Side-chain swaps in an antibody Fv directed at a hemerythrin-like protein

The target is a hemerythrin-like domain-containing protein from Azospirillum thermophilum, or possibly one domain of it. Its site is a helical surface where nonpolar side chains and histidines lie between acidic and basic residues. All structures and binding effects described here are computed, not measured.

Target sequence: MDDKCGVSELDGEHRELLTLHNDLVHALLGRASLDLERAFLDTVHHSAALHFRTEGRLIRRTAYARAGEHLADHRRFLAGVLRLRAQATDGPSLCDAALMLRCWLVEHFQEDRDLLDWLRRQARDCL

Starting Fv: VH: QVQLQESGPGLVKPSETLSLTCTVSGYSYIPLQEWGWIRQPPGKGLEWIGSIFAGRRTFYNPSLKTRVTISVDTSKNQFSLKLSSVTAADTAVYYCARLKLVMLSGTDDFTYVLDIWGQGTMVTVSS VL: QSALTQPPSASGSPGQSVTISCTGTSSDGVNINGISWYQQHPGKAPKLMIYEVSKRPSGVPDRFSGSKSGNTASLTVSGLQAEDEADYYCSSLTDNNVIVFGGGTKLTVL

The predicted pose of the binder on its target:
Amino acid sequence: MDDKCGVSELDGEHRELLTLHNDLVHALLGRASLDLERAFLDTVHHSAALHFRTEGRLIRRTAYARAGEHLADHRRFLAGVLRLRAQATDGPSLCDAALMLRCWLVEHFQEDRDLLDWLRRQARDCL
Amino acid sequence: QVQLQESGPGLVKPSETLSLTCTVSGYSYIPLQEWGWIRQPPGKGLEWIGSIFAGRRTFYNPSLKTRVTISVDTSKNQFSLKLSSVTAADTAVYYCARLKLVMLSGTDDFTYVLDIWGQGTMVTVSS
Amino acid sequence: QSALTQPPSASGSPGQSVTISCTGTSSDGVNINGISWYQQHPGKAPKLMIYEVSKRPSGVPDRFSGSKSGNTASLTVSGLQAEDEADYYCSSLTDNNVIVFGGGTKLTVL
Repeated sequence: MDDKCGVSELDGEHRELLTLHNDLVHALLGRASLDLERAFLDTVHHSAALHFRTEGRLIRRTAYARAGEHLADHRRFLAGVLRLRAQATDGPSLCDAALMLRCWLVEHFQEDRDLLDWLRRQARDCL
Repeated sequence: QVQLQESGPGLVKPSETLSLTCTVSGYSYIPLQEWGWIRQPPGKGLEWIGSIFAGRRTFYNPSLKTRVTISVDTSKNQFSLKLSSVTAADTAVYYCARLKLVMLSGTDDFTYVLDIWGQGTMVTVSS
Repeated sequence: QSALTQPPSASGSPGQSVTISCTGTSSDGVNINGISWYQQHPGKAPKLMIYEVSKRPSGVPDRFSGSKSGNTASLTVSGLQAEDEADYYCSSLTDNNVIVFGGGTKLTVL
């Protein structure tokens, strides 16, 4: 059921995002080079972009009622990460970026609870 | 400066597995970027084979998907292509490349560009 | 059959301008706004010349320019020089995360 409605795919992408963010935090705590720490941030941005493309497809296919609001949040998230990346010029600014990014990920996952429930209801209705 | 070099056997027998390795040199950290394989049959155009993101997430050309495996070896700073059950149609120059995510201005969508390429290696499938 | 269609050849005299087209279809999930262009000399790897329709990477001369109209992207090479003789490929990402290339255009400098 979850495999057919896309919930399993989104759950996998959420785990990927959290894993990649934890890798960024680990690199910062281990005092990795600035270049490597920036690369971890770029990887989280990349994973978020992929995840939002998956959500966008599912939102359009099912005519999710809160689509406009949800897609606008995606745009703000991605633009925000790019701004944090541009400001990430030293260890303190990278730490700030990681903290802000964690907050935004948690907020997104909370908003996704409604989308996931919607997708499950759509799959039951189609059976 | 990031540089890519393909290596592997230049001759592969039909029905066997084509196996290539791309060695990355420079300051990039392999699991934090996206890497791809492209091929070009003699006298013909370019065909994307597949890519790997974050050392674990793969994207494959649907025409090859059942035969392709792309993987990363972080300890050797390499990524690899395996293409099973080869035929003469798999004879081509094989390139490895780095993919760069490019956000499309004014949107929440993106594309990939291949900004760094290896020199290419010829693989012939013949008895 | 590629989701991106290019003419097989183009030609021009030194100093002239040549335009190479690349036409996609929305039914194949091609976003024309994400078109990139690659130059390939014989026996060499491709080189990125243009991305996001009209942007040039560092080191690419400004005589290479890109544009779009509808579902067609165009690469224009102005001030044509002998070293511009090469194969040119357009590329894009489909909405199913497939990277596609056009069939290629052989540019001949007369």

Numbering is sequential along each chain, and binder residues are marked heavy or light. At the start, CDR-H1 reaches target Leu36 to His46, CDR-H2 covers target Leu50 and extends to Glu13 and Glu16, and CDR-H3 spans target His45 to Arg53 and touches Arg75. The light chain meets only target Arg53. Each variant is compared with the parent sequence, the best design up to that point.

Variant 1. Heavy Tyr112→Ala is predicted to impair binding. The CDR-H3 tyrosine packs against target His46 and hydrogen-bonds to it, whereas alanine makes no lasting contact. A methyl group is presumably too short to replace either interaction.

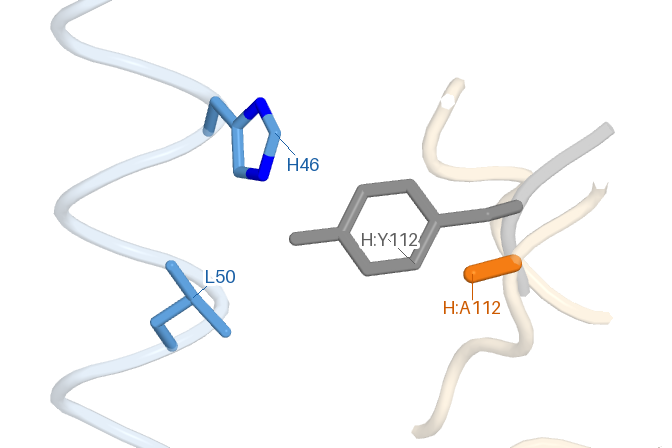
Heavy Tyr112→Ala beside target His46 and Leu50, with the old side chain gray, the new one orange and target residues blue. Dashes in these pictures mark polar contacts in a single prediction; the discussion ignores those that don't recur across predictions.

Variant 2. Heavy Phe53→Tyr gives a poorer predicted binder. In CDR-H2, phenylalanine lies against target Thr43, His46, Ser47 and Leu50. Tyrosine trades the Thr43 packing for hydrogen bonds to the backbone of target Thr43 and Ser47, while heavy Tyr29 gains contacts with target Ser33 and Asp35. The new bonds may not repay the cost of burying a hydroxyl.

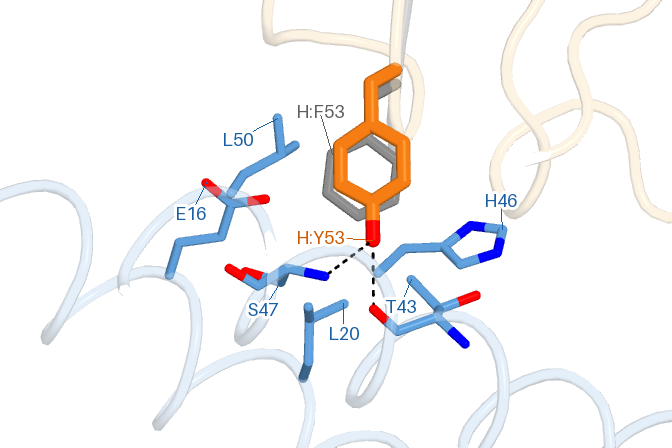
Heavy Phe53→Tyr among target Glu16, Leu20, Thr43, His46, Ser47 and Leu50.

Variant 3. With heavy Tyr29→Met, predicted affinity rises. The CDR-H1 tyrosine touches only target Leu36, but methionine also reaches Asp35, perhaps because a flexible chain follows the helix surface more closely. Elsewhere, heavy Phe53 gains target Glu16 and heavy Arg57 loses target Leu50. The swap enters the parent sequence.

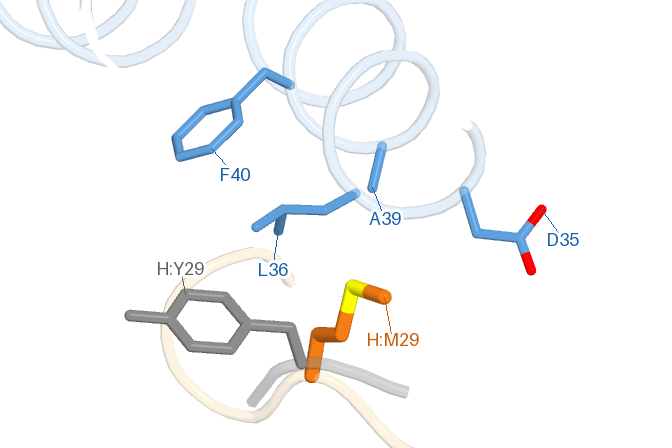
Heavy Tyr29→Met near target Asp35, Leu36, Ala39 and Phe40.

Variant 4. Heavy Asp109→His is a much poorer predicted binder. The CDR-H3 aspartate forms a salt bridge with target Arg53, and with histidine the complex has no reliable modelled arrangement. A bulkier, largely neutral ring may be a poor partner for the arginine.

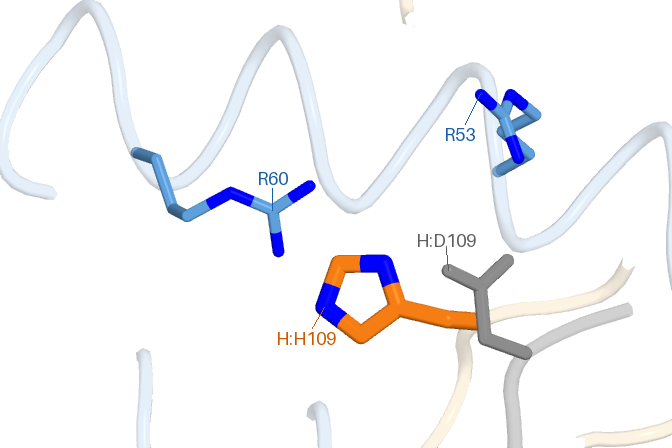
Heavy Asp109→His near target Arg53 and Arg60.

Variant 5. Heavy Asp108→Ser is predicted to impair binding severely. Both side chains rest against target Arg75 from CDR-H3, and the only contact lost is between heavy Phe53 and target Glu16. The contacts do not explain so large a drop.

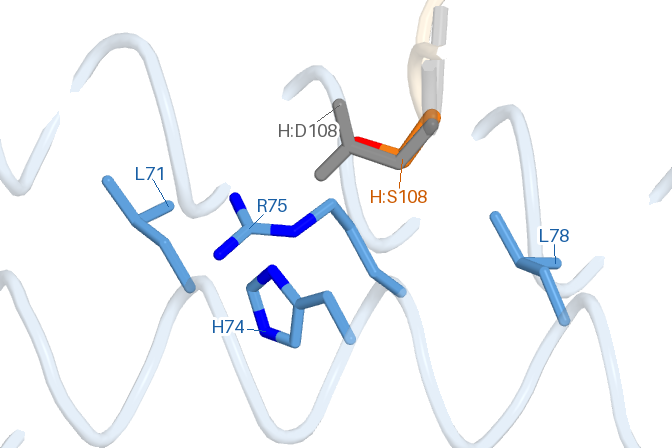
Heavy Asp108→Ser beside target Leu71, His74, Arg75 and Leu78.

Variant 6. With heavy Asp108→Leu, predicted affinity falls sharply. Leucine offers a branched, nonpolar side chain in place of the carboxylate next to target Arg75. The variant cannot be placed on the target with confidence, so its contacts are unknown.

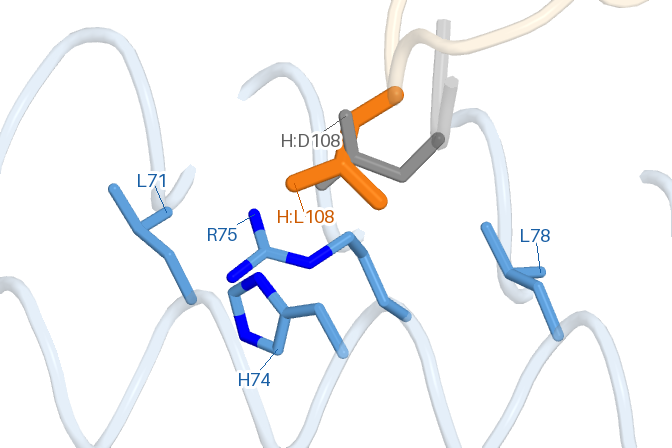
Heavy Asp108→Leu beside target Leu71, His74, Arg75 and Leu78.

Variant 7. Heavy Asp109→Asn leaves predicted affinity about level, and the parent sequence keeps aspartate. A hydrogen bond to target Arg53 replaces the salt bridge. Together with the histidine result, this suggests that a compact polar group matters more here than a full charge.

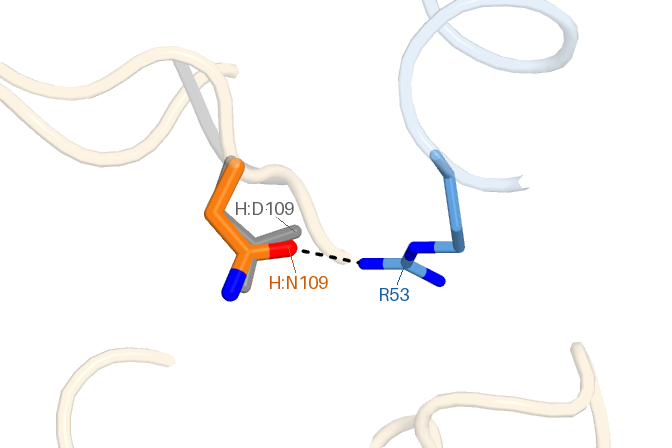
Heavy Asp109→Asn facing target Arg53.

Variant 8. Heavy Phe59→Leu makes a far poorer predicted binder. The CDR-H2 phenylalanine packs on target Leu50, while the leucine variant yields no dependable pose. Nonpolar character alone seems insufficient, and the reach or flat face of the ring may be needed.

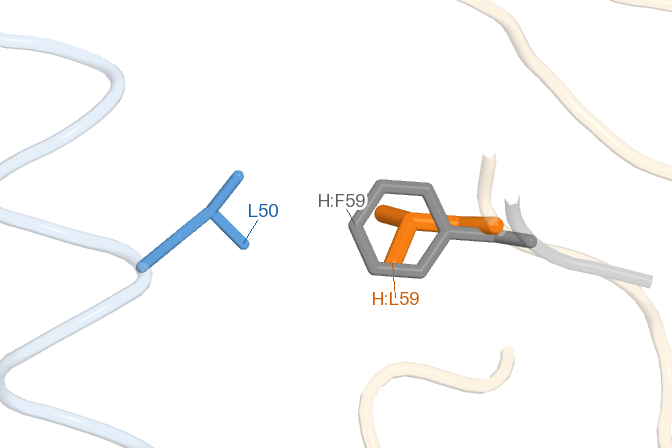
Heavy Phe59→Leu next to target Leu50.

Variant 9. Heavy Asp108→Arg is predicted to impair binding greatly. The aspartate's contact with target Arg75 gives way to an uncertain pose. Repulsion between two arginines is plausible, but cannot account for the similar losses with serine and leucine.

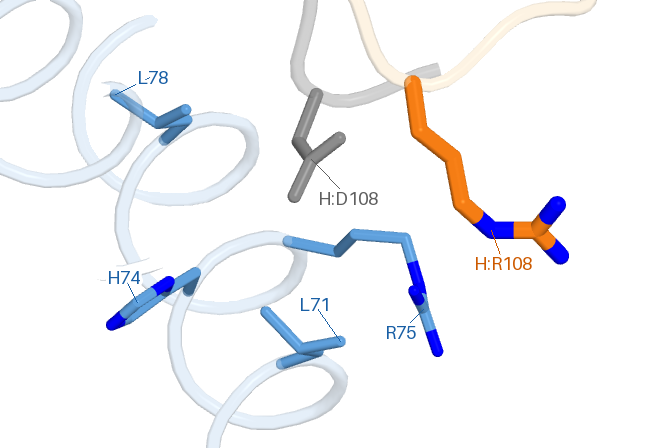
Heavy Asp108→Arg laid onto the parent's pose, with target Leu71, His74, Arg75 and Leu78.

Variant 10. Heavy Leu101→Phe is a better predicted binder. Leucine in CDR-H3 contacts only target His46, whereas phenylalanine spans His45, His46 and Ala49. The broader ring probably fills more of the space over this helical turn, and aromatic faces pack well against histidines. The parent sequence now carries heavy Met29 and Phe101.

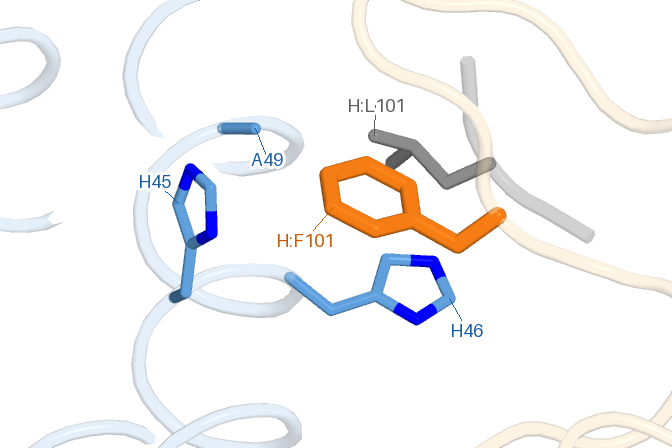
Heavy Leu101→Phe against target His45, His46 and Ala49.

Variant 11. With heavy Arg57→His, predicted affinity falls steeply. The CDR-H2 arginine forms salt bridges with target Glu13 and Glu16, while histidine only packs on and hydrogen-bonds to Glu16. Heavy Arg56 gains a salt bridge to that glutamate, but heavy Phe53 loses target Glu16 and Leu20, and heavy Phe101 loses target His45. Spanning both carboxylates probably takes a long, positively charged side chain.

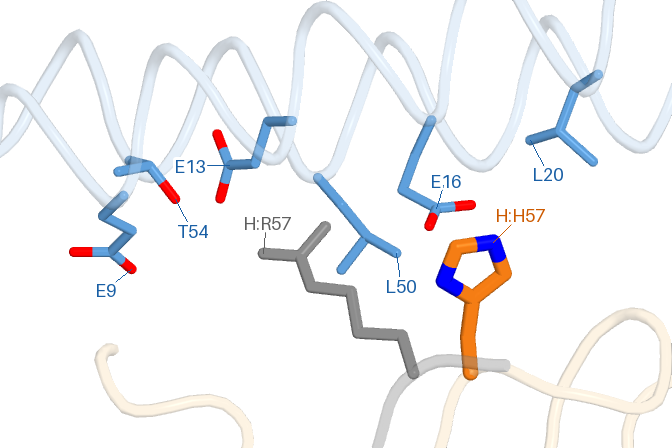
Heavy Arg57→His near target Glu9, Glu13, Glu16, Leu20, Leu50 and Thr54.

Variant 12. Heavy Asp108→Gln gives a markedly poorer predicted binder. Glutamine still touches target Arg75, but heavy Glu34 loses target His46 and heavy Phe101 loses target His45. These more distant changes may reflect a shift in how CDR-H3 sits.

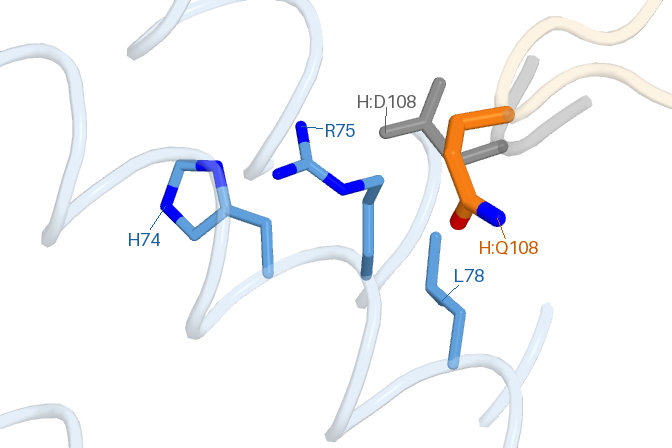
Heavy Asp108→Gln beside target His74, Arg75 and Leu78.

Variant 13. Heavy Phe110→Met is predicted to have little effect on binding and is not carried forward. Like phenylalanine, methionine covers target Ala49, Leu50 and Arg53, and its backbone hydrogen-bonds to Arg53, although heavy Glu34 loses target His46. This CDR-H3 position appears to need nonpolar bulk but not necessarily a ring.

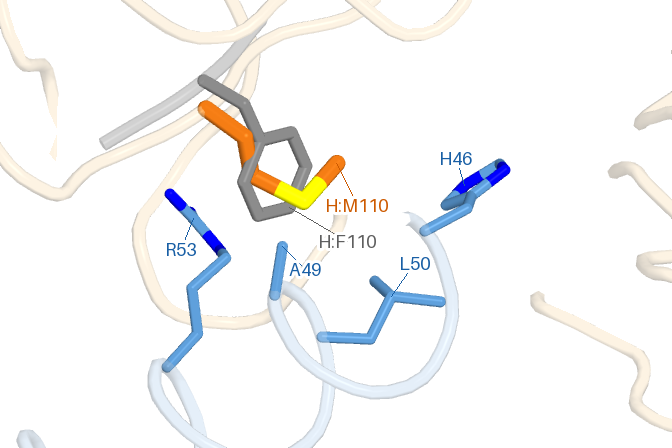
Heavy Phe110→Met among target His46, Ala49, Leu50 and Arg53.

Variant 14. Heavy Glu34→Met is predicted to improve binding. In the parent sequence, this CDR-H1 glutamate packs on target His46 without its original hydrogen bond. Methionine keeps the packing and may spare the cost of burying an unpaired charge. Heavy Met29 also regains target Asp35, a contact that had lapsed, while light Leu93 loses target Arg53. Heavy Met34 joins the parent sequence.

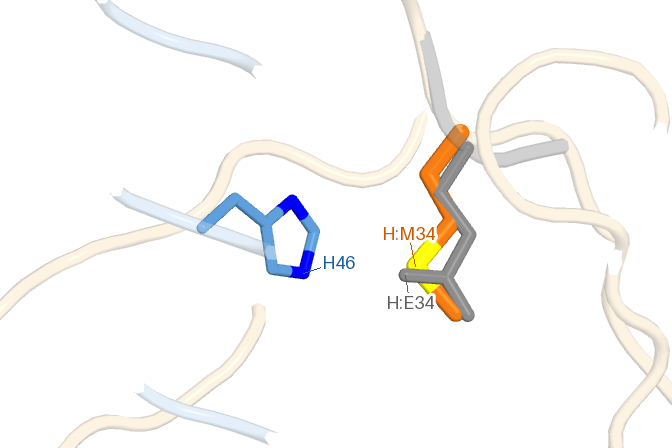
Heavy Glu34→Met next to target His46.

Variant 15. With heavy Phe59→Ile, predicted affinity falls. Isoleucine does not hold the ring's contact with target Leu50. Heavy Met29 also loses target Ala39, heavy Phe53 loses target Glu16, and the backbone of heavy Leu32 no longer bonds to target Thr43. As with leucine, a smaller aliphatic side chain seems unable to stand in for the ring.

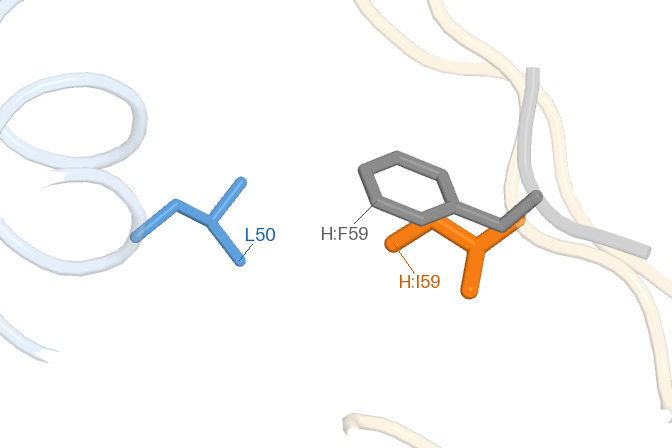
Heavy Phe59→Ile next to target Leu50.

Variant 16. Heavy Phe53→Leu is a poorer predicted binder. Phenylalanine here lies against target Glu16, Leu20, Thr43, His46, Ser47 and Leu50, of which leucine retains only His46. With the tyrosine result, this points to a pocket suited to a full ring without a polar tip.

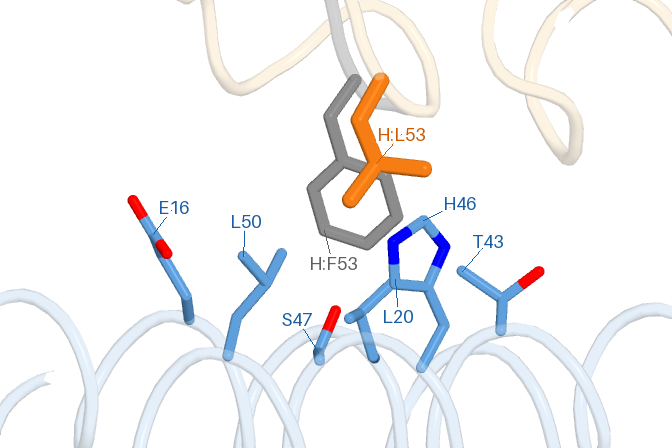
Heavy Phe53→Leu among target Glu16, Leu20, Thr43, His46, Ser47 and Leu50.

Variant 17. Heavy Asp108→Tyr leaves predicted affinity essentially unchanged, so aspartate stays. Tyrosine packs on target Arg75 and adds Leu78. Negative charge is therefore not indispensable in this parent sequence, and the extra packing may offset whatever aspartate supplies.

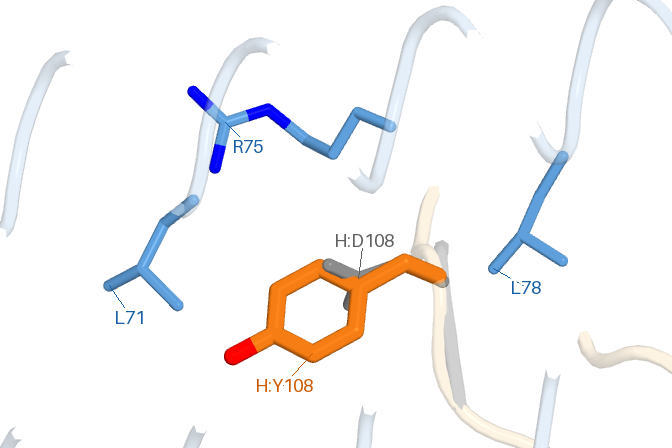
Heavy Asp108→Tyr beside target Leu71, Arg75 and Leu78.

The best design overall is variant 14, which combines heavy Tyr29→Met, Leu101→Phe and Glu34→Met. It is a far better predicted binder than the starting Fv, and its interface is modelled with confidence.

Final Fv: VH: QVQLQESGPGLVKPSETLSLTCTVSGYSMIPLQMWGWIRQPPGKGLEWIGSIFAGRRTFYNPSLKTRVTISVDTSKNQFSLKLSSVTAADTAVYYCARLKFVMLSGTDDFTYVLDIWGQGTMVTVSS VL: QSALTQPPSASGSPGQSVTISCTGTSSDGVNINGISWYQQHPGKAPKLMIYEVSKRPSGVPDRFSGSKSGNTASLTVSGLQAEDEADYYCSSLTDNNVIVFGGGTKLTVL

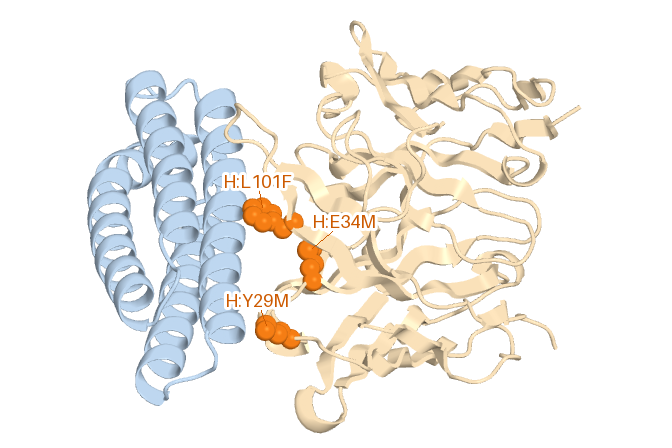
The final complex, with the target pale blue, the binder pale orange and the side chains that differ from the start as orange spheres.

The predictions favor a nonpolar and aromatic core over the target helix from Thr43 to Leu50. Phenylalanine is preferred at heavy 53, 59 and 101, with heavy Tyr112 and Met34 enclosing target His46. Heavy 110 accepts phenylalanine or methionine, and methionine at heavy 29 suits target Asp35, Leu36 and Ala39.

Around that core, they favor polar partners for the target's charges: heavy Arg57 for Glu13 and Glu16, and aspartate or asparagine at heavy 109 for Arg53. Light Thr94 and Asn97 also hydrogen-bond to target Arg53, and heavy Arg56 pairs with target Asp23, though none of the three is varied. Heavy 108, beside target Arg75, is sensitive for reasons the contacts leave unclear, and only tyrosine matches aspartate among the swaps tried.

The predictions argue against smaller aliphatic side chains at heavy 53, 59 and 112, a ring hydroxyl at heavy 53, histidine at heavy 57 or 109, and serine, leucine, arginine or glutamine at heavy 108.